The target was a sequence from the retrovirus-related Pol polyprotein of transposon TNT 1-94 in Linum trigynum, possibly a single domain of that protein. Its binding site lay on a helical surface that mixed hydrophobic and charged side chains, beside a loop near the N terminus.

Target sequence: MSEGSSFAQVCIPKFDGDFDHWSLLMENLLRSKEYWGVVSDGFKEPGEGEELTDAKSKRLEELKLKDLKAKNYLFSSIDKVILKTITKKRTAKELWDSMRVKYQGSARVQKAQLQDLRRILNSLR

The binder was a 114-residue nanobody with this starting sequence: QVQLQESGGGLVQAGGSLRLSCAASGSKSEPIAMGWYRQAPGKQREFVAISIQEDTVFAGSVKGRFTISRDNAKNTVYLQMNSLEPEDTAVYYCNVDVQGKEYWGQGTQVTVSA

Computed backbone of the complex, before any changes:
Amino acid sequence: MSEGSSFAQVCIPKFDGDFDHWSLLMENLLRSKEYWGVVSDGFKEPGEGEELTDAKSKRLEELKLKDLKAKNYLFSSIDKVILKTITKKRTAKELWDSMRVKYQGSARVQKAQLQDLRRILNSLR
Amino acid sequence: QVQLQESGGGLVQAGGSLRLSCAASGSKSEPIAMGWYRQAPGKQREFVAISIQEDTVFAGSVKGRFTISRDNAKNTVYLQMNSLEPEDTAVYYCNVDVQGKEYWGQGTQVTVSA
Repeated sequence: MSEGSSFAQVCIPKFDGDFDHWSLLMENLLRSKEYWGVVSDGFKEPGEGEELTDAKSKRLEELKLKDLKAKNYLFSSIDKVILKTITKKRTAKELWDSMRVKYQGSARVQKAQLQDLRRILNSLR
Repeated sequence: QVQLQESGGGLVQAGGSLRLSCAASGSKSEPIAMGWYRQAPGKQREFVAISIQEDTVFAGSVKGRFTISRDNAKNTVYLQMNSLEPEDTAVYYCNVDVQGKEYWGQGTQVTVSA
């Protein structure tokens, strides 16, 4: 079994306040789908009126598809309450970077706060 | 276990149309994405079209000729293929993503004669 094998087909990890752990699991998933490059580096859109060769146009289509898929995995991994607090989320890279800036380095406190929010939301049912 | 049922393939003359459908059953979660790939003999499987939430994406080779739609109540995706060309001949595979796990259909043959 190779480390790059599809045997890592798992459910999308849920963000629980521990960015360092969640980001490792999420990066592994995104790498297994070959989406990590567009999340880490983003992609450049052409300027208005810029002509693209067929090869460049096909490559851009591939990057846009990967971005959309990666972004939707991230949306699925993050509670709606948290997503509402993030304004820069148009691309997968923007969402990833916003999560890192907001949550990196404070996992214990933020994990407890997230668990409290979930308990509050469940009690309101 | 998610099961996919594909239908709508067949033989058609160039310029003709076909409509493929793929129904996903056995899932408790609504699919994140539903789409289509195709594989011609001796070639690698290639992307055709996908529906993710309210977005759609098409391979350049089919843009303007193919359209995709979903019926979320039935977890079914449709591929309308117009202006078919012999180069569209392939086995078409439904691809469905549920919570990050991908499922593939058995494939349906589309053959476009000159």

All structures and binding effects reported here were computed, and none was measured in an experiment. Residues were numbered sequentially along each chain, without an antibody numbering scheme. Each variant was made from and compared with the parent, the best design up to that point.

In the starting complex, the binder's CDR2 lay against target L68, K69 and N72, while I32 in CDR1 and D97 in CDR3 met target Y73. Framework residues Y37, F47 and G60 contacted target K69, L65 and E61, respectively.

The first variant combined D55I, F58D, A59L and D97V. In the parent, D55 rested on target L68, F58 and A59 grazed target E61, and D97 packed against and hydrogen-bonded to target Y73. Here the mutations sharply lowered predicted binding. No reliable pose emerged, so the loss could not be traced to any one change.

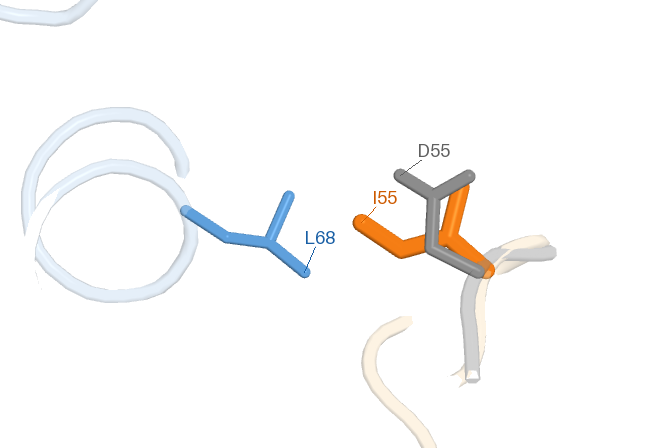
D55I is shown near target L68 on the parent's pose, with the old side chain in gray, the new one in orange and the target residue in blue. Dashes in these pictures mark polar contacts in a single prediction; a bond that most other predictions lack is treated as absent in the text.

The next variant carried I52R, F58Y, D97K and E102G. I52 had packed against target L68, K69 and N72, and D97 had bonded to target Y73, while F58 and E102 lightly touched target E61 and K33, respectively. When binding was modelled, the result was a large loss relative to the parent. The binder could not be placed with confidence. New positive charges near target lysines may have contributed, but no mutation was isolated.

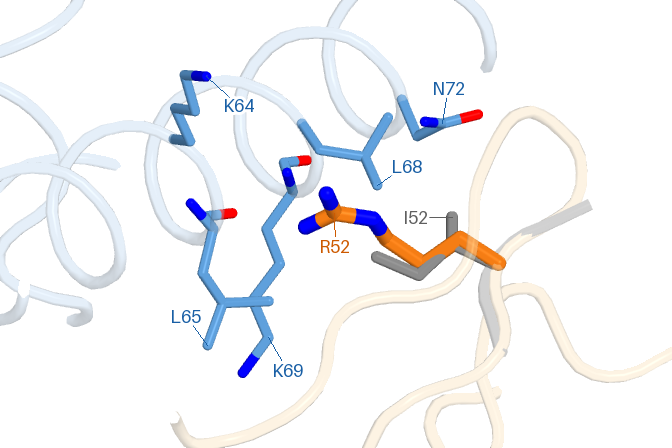
I52R is overlaid on the parent's pose with target K64, L65, L68, K69 and N72.

I50N, D97Y, Q99R and K101E were introduced together. I50 had brushed target L65 and K69, D97 had engaged target Y73, Q99 had skimmed target V10, C11 and I12, and K101 had no stable partner. The set was expected to weaken binding greatly. With no dependable pose, contacts offered no explanation.

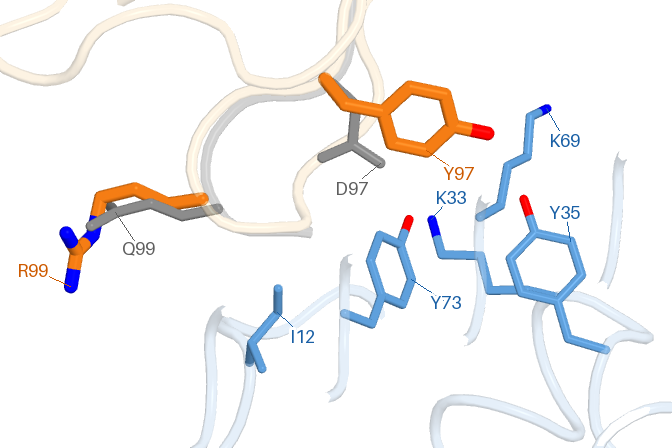
Q99R and D97Y are overlaid on the parent's pose with target I12, K33, Y35, K69 and Y73.

K101N changed only the CDR3 lysine that lacked a stable target contact. The binder carrying it was predicted to outperform the parent, and it became the new parent. N101 packed against target Q9 and V10 and hydrogen-bonded to the V10 backbone. A short, neutral side chain probably settled against this loop more readily than a long, charged one.

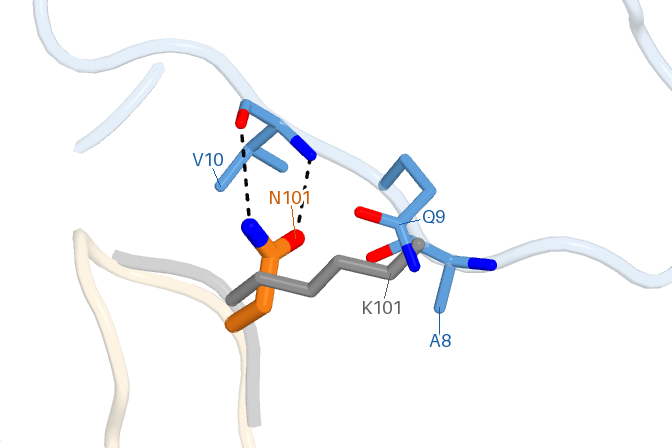
K101N is shown with target A8, Q9 and V10.

Another variant grouped A59L, D97N, E102D and Y103N. D97 had bonded to target Y73, and the others made only glancing contacts: A59 with target E61, E102 with target K33, Y35 and K69, and Y103 with target Q9. For this variant, computed affinity fell far below the parent's. No trustworthy pose was found, and the effects of the conservative changes at 97 and 102 could not be separated from the rest.

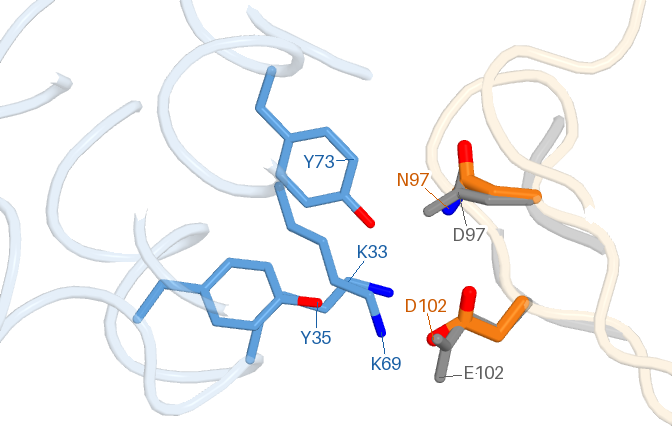
D97N and E102D are overlaid on the parent's pose with target K33, Y35, K69 and Y73.

The binder was then changed by Y103P, at a CDR3 tyrosine that grazed target Q9. What followed was a predicted impairment of binding. P103 held no steady contact, and binder I32 lost its packing on target Y73, although binder E102 gained packing on target K33 and hydrogen bonds to target Y35 and Y73. Proline restricts the backbone and may have distorted CDR3 at a cost those gains did not repay.

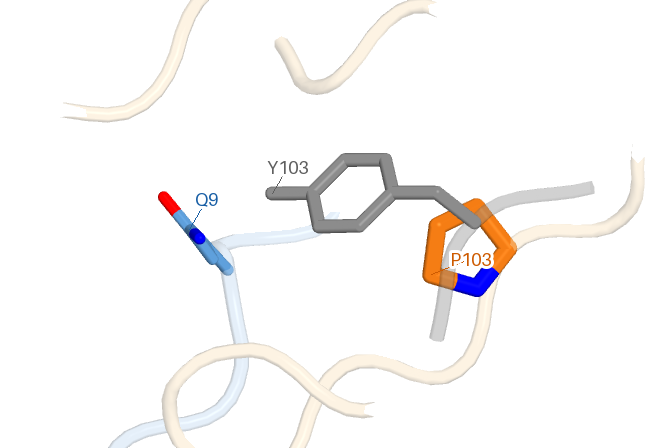
Y103P is shown with target Q9.

N101R replaced the asparagine that lay against target Q9 and V10 and bonded to the V10 backbone. Here the mutation lowered predicted binding. R101 gave up those contacts and only brushed target K33. As with the original lysine, a long, positive side chain appeared to suit this position poorly.

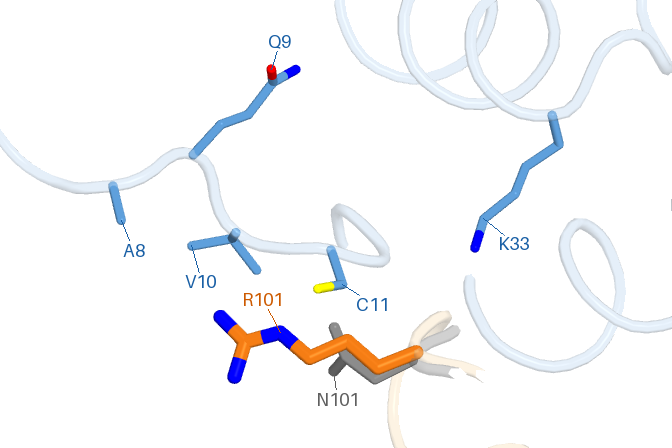
N101R is shown with target A8, Q9, V10, C11 and K33.

E102S replaced a CDR3 glutamate in light contact with target K33, Y35 and K69. Binding was computed for this variant, and the result was a large loss against the parent. S102 made no persistent contact. The glutamate's faint contacts did not explain so large an effect, but its charge may have attracted the nearby target lysines without forming a stable salt bridge.

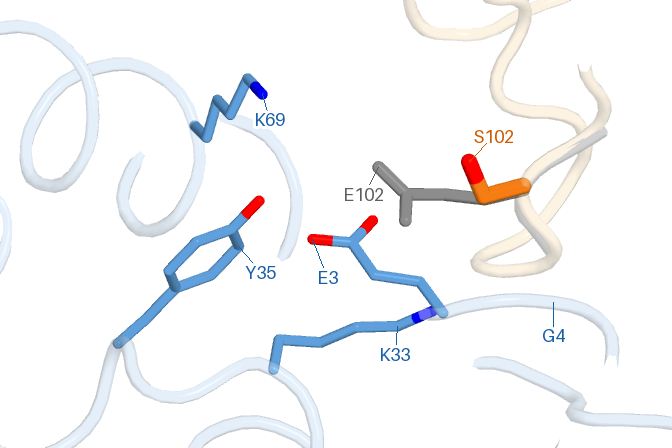
E102S is shown with target E3, G4, K33, Y35 and K69.

I52N, F58Y, G100R and E102V came as a set. I52 had rested on target L68, K69 and N72, and the G100 backbone had hydrogen-bonded to target K33. F58 had skimmed target E61, and E102 target K33, Y35 and K69. The combination was expected to weaken binding severely. Its pose was uncertain. Removal of E102 was a plausible contributor, given E102S, though its share was unknown.

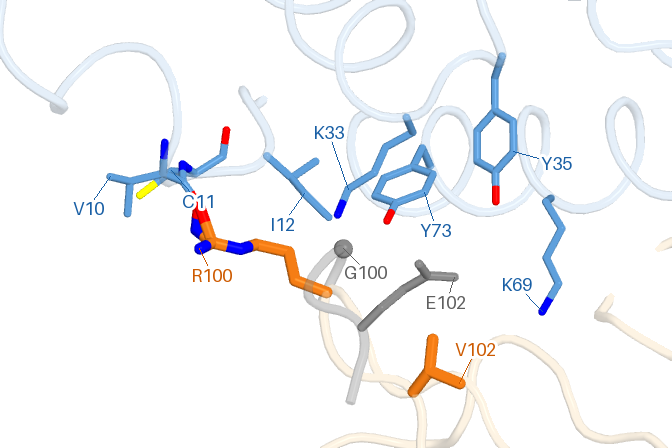
G100R and E102V are shown with target V10, C11, I12, K33, Y35, K69 and Y73.

A59E altered a CDR2 alanine that just reached target E61. The binder carrying it roughly matched the parent in predicted binding, and the mutation was not kept. E59 formed a salt bridge with target K58 but also sat near the like charge of target E61, so attraction and repulsion may have cancelled.

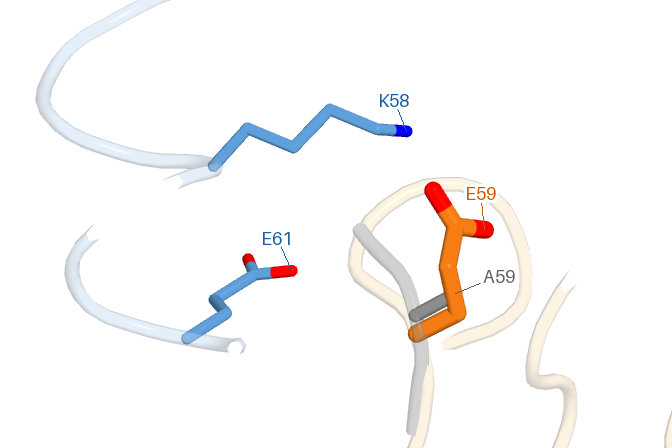
A59E is shown with target K58 and E61.

A further variant joined I50W, D55E, V57A and D97L. I50 had lightly touched target L65 and K69, D55 and more faintly V57 had met target L68, and D97 had bonded to target Y73. Modelled affinity fell steeply relative to the parent. No convincing pose remained, leaving the cause unresolved.

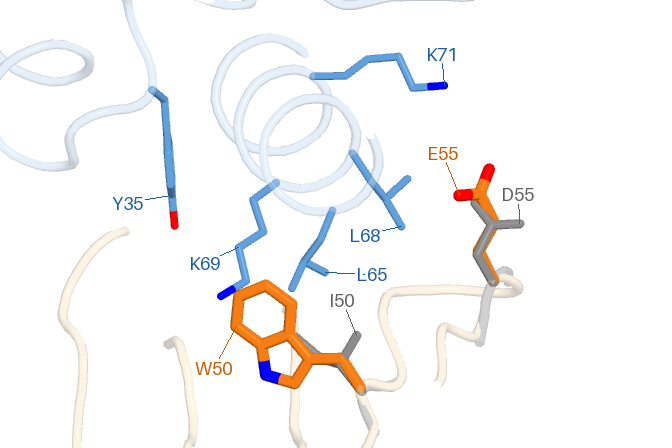
I50W and D55E are overlaid on the parent's pose with target Y35, L65, L68, K69 and K71.

The binder was next changed by I52L, at the CDR2 residue packed against target L68, K69 and N72. A predicted enhancement of binding followed, and I52L joined K101N in the parent. L52 lay against target L68, K71, N72 and F75, and the pose shifted. Binder E30 gained a salt bridge to target K80 and binder P31 met target F75 and S76, while binder I32 and D97 lost their contacts with target Y73. Leucine branches farther from the backbone than isoleucine, and that shape probably let the binder seat differently on the helix.

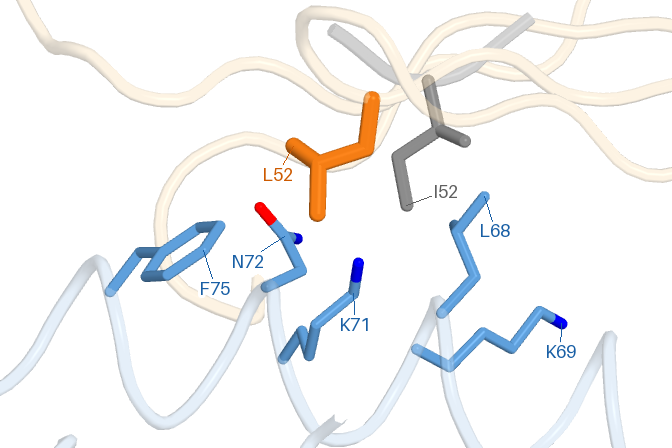
I52L is shown with target L68, K69, K71, N72 and F75.

E30P, A33L, Q53L and V57L were made together. In the shifted pose, E30 had paired with target K80, A33 had packed on target N72, Q53 on target F75, and V57 on target K64, L65 and L68. Here the mutations raised predicted binding, and all four were carried forward. P30 had no stable contact, while each leucine kept its predecessor's partners. Binder I32 and F47 gained packing on target F75 and E61, respectively, and binder Q99 hydrogen-bonded to target K14. Binder P31 lost its packing, as did I50 on target L68. The leucines may have covered the helix more fully, but no single mutation could be credited.

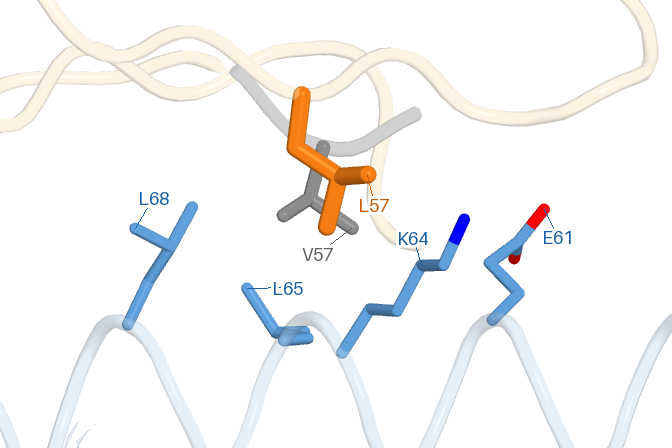
V57L is shown with target E61, K64, L65 and L68.

N101T replaced the asparagine packed on target Q9 and V10 and bonded to the V10 backbone. The computed result for binding was approximate parity with the parent, which retained N101. T101 only skimmed target F7, Q9 and V10. The hydrogen bond thus seemed dispensable in this parent, and a small, neutral side chain may have mattered more.

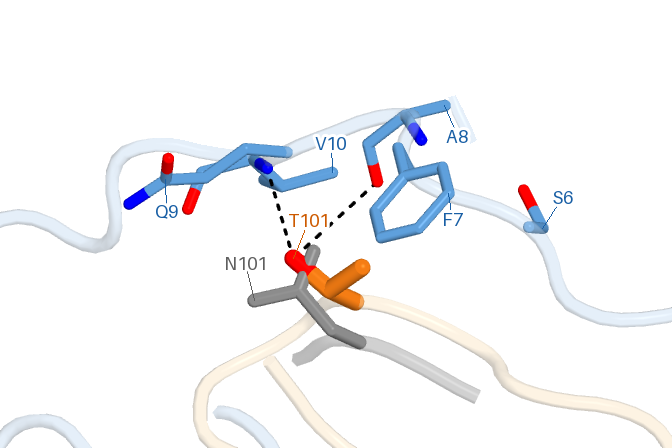
N101T is shown with target S6, F7, A8, Q9 and V10.

L52Q exchanged the leucine lying against target L68, K71, N72 and F75. The mutation was expected to weaken binding. Q52 kept those partners and added a hydrogen bond to the target L68 backbone, while binder G100 lost a backbone hydrogen bond to target Y73. Stripping water from a polar amide in this largely nonpolar patch probably cost more than the new bond returned.

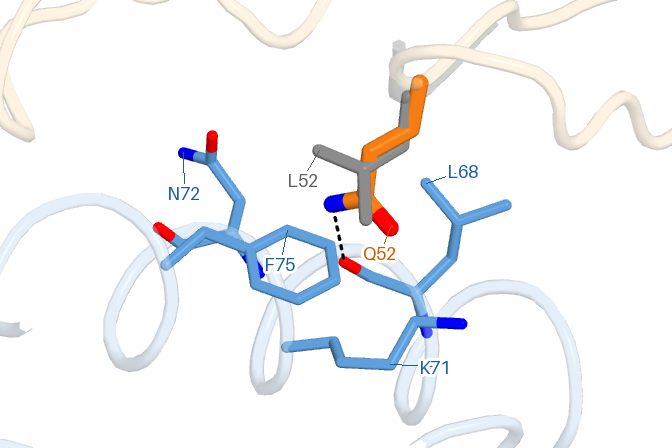
L52Q is shown with target L68, K71, N72 and F75.

G100M added a side chain where the glycine backbone had bonded to target Y73. The resulting binder was predicted to bind about as well as the parent and was not adopted. M100 packed against target V10, I12, L29, K33 and Y73. Binder D97 regained its contacts with target Y73 and traded its bond to target N72 for a backbone one, but binder Q99 and N101 lost their hydrogen bonds to target K14 and V10. The added packing was apparently offset by those losses.

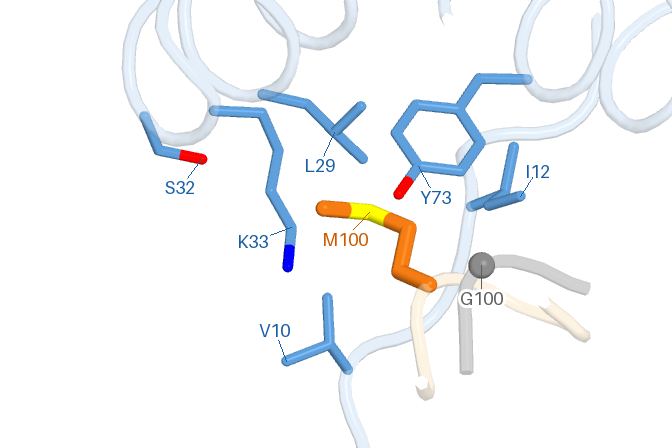
G100M is shown with target V10, I12, L29, S32, K33 and Y73.

D97G removed the CDR3 side chain that hydrogen-bonded to target N72. For this variant, predicted affinity fell relative to the parent. G97 scarcely reached target N72, and binder Q99 lost its bond to target K14. New hydrogen bonds linked binder N95 to target K69 and the binder G100 backbone to target N72 and S76. These seemingly did not make up for the missing aspartate, and glycine may also have loosened the loop.

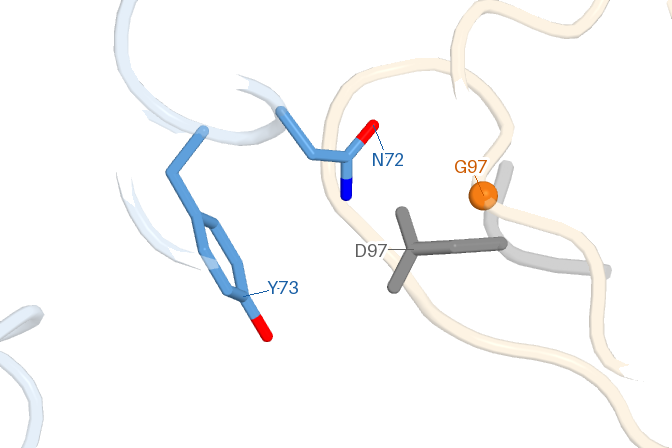
D97G is shown with target N72 and Y73.

The binder was changed by L57N, at the CDR2 leucine covering target K64, L65 and L68. The modelled consequence was impaired binding. N57 merely brushed those residues and target E61. Binder F47 lost its packing on target E61, while binder I50 gained packing on target K69. Asparagine resembles leucine in shape, so the loss of hydrophobic surface was the likely cause.

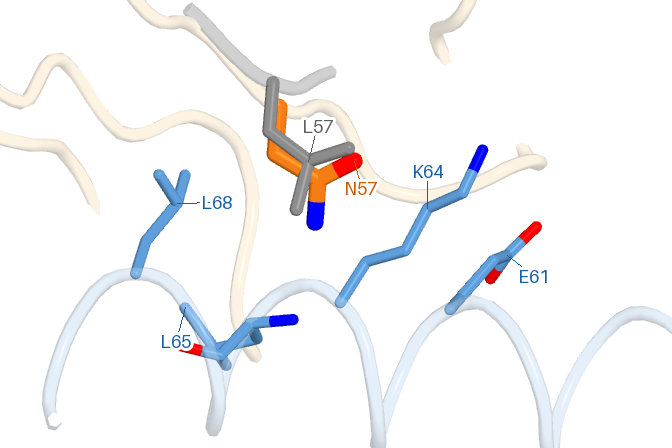
L57N is shown with target E61, K64, L65 and L68.

The best design overall carried E30P, A33L, I52L, Q53L, V57L and K101N. It was predicted to bind far better than the starting nanobody, and its interface was modelled with confidence.

Final sequence: QVQLQESGGGLVQAGGSLRLSCAASGSKSPPILMGWYRQAPGKQREFVAISLLEDTLFAGSVKGRFTISRDNAKNTVYLQMNSLEPEDTAVYYCNVDVQGNEYWGQGTQVTVSA

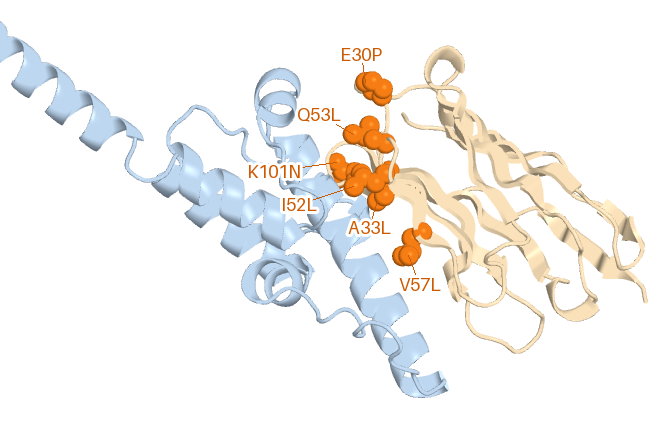
The final complex is shown with the target in pale blue, the binder in pale orange and the side chains that differ from the start as orange spheres.

Taken together, the predictions favored a hydrophobic binder surface along the target helix. Leucine at binder position 52 covered target L68, K71, N72 and F75, and leucine at 57 covered target K64, L65 and L68. Binder I32 and L53 also met target F75, and binder L33 met target N72, although their separate contributions were untested. Around them, binder F47 and I50 rested on target L65, binder D55 formed a salt bridge with target K71, and framework Y37 and G60 hydrogen-bonded to target K69 and E61.

In CDR3, the predictions favored polar side chains: aspartate at 97 for target N72, a small, neutral residue at 101 beside target Q9 and V10, and glutamate at 102 despite its sparse contacts. Binder Q99 and the G100 backbone added hydrogen bonds to target K14 and Y73. The models disfavored polar amides at 52 and 57, glycine at 97, long positive side chains at 101, serine at 102 and proline at 103. An added salt bridge or extra packing brought no predicted gain when it came with a nearby like charge or with the loss of existing hydrogen bonds.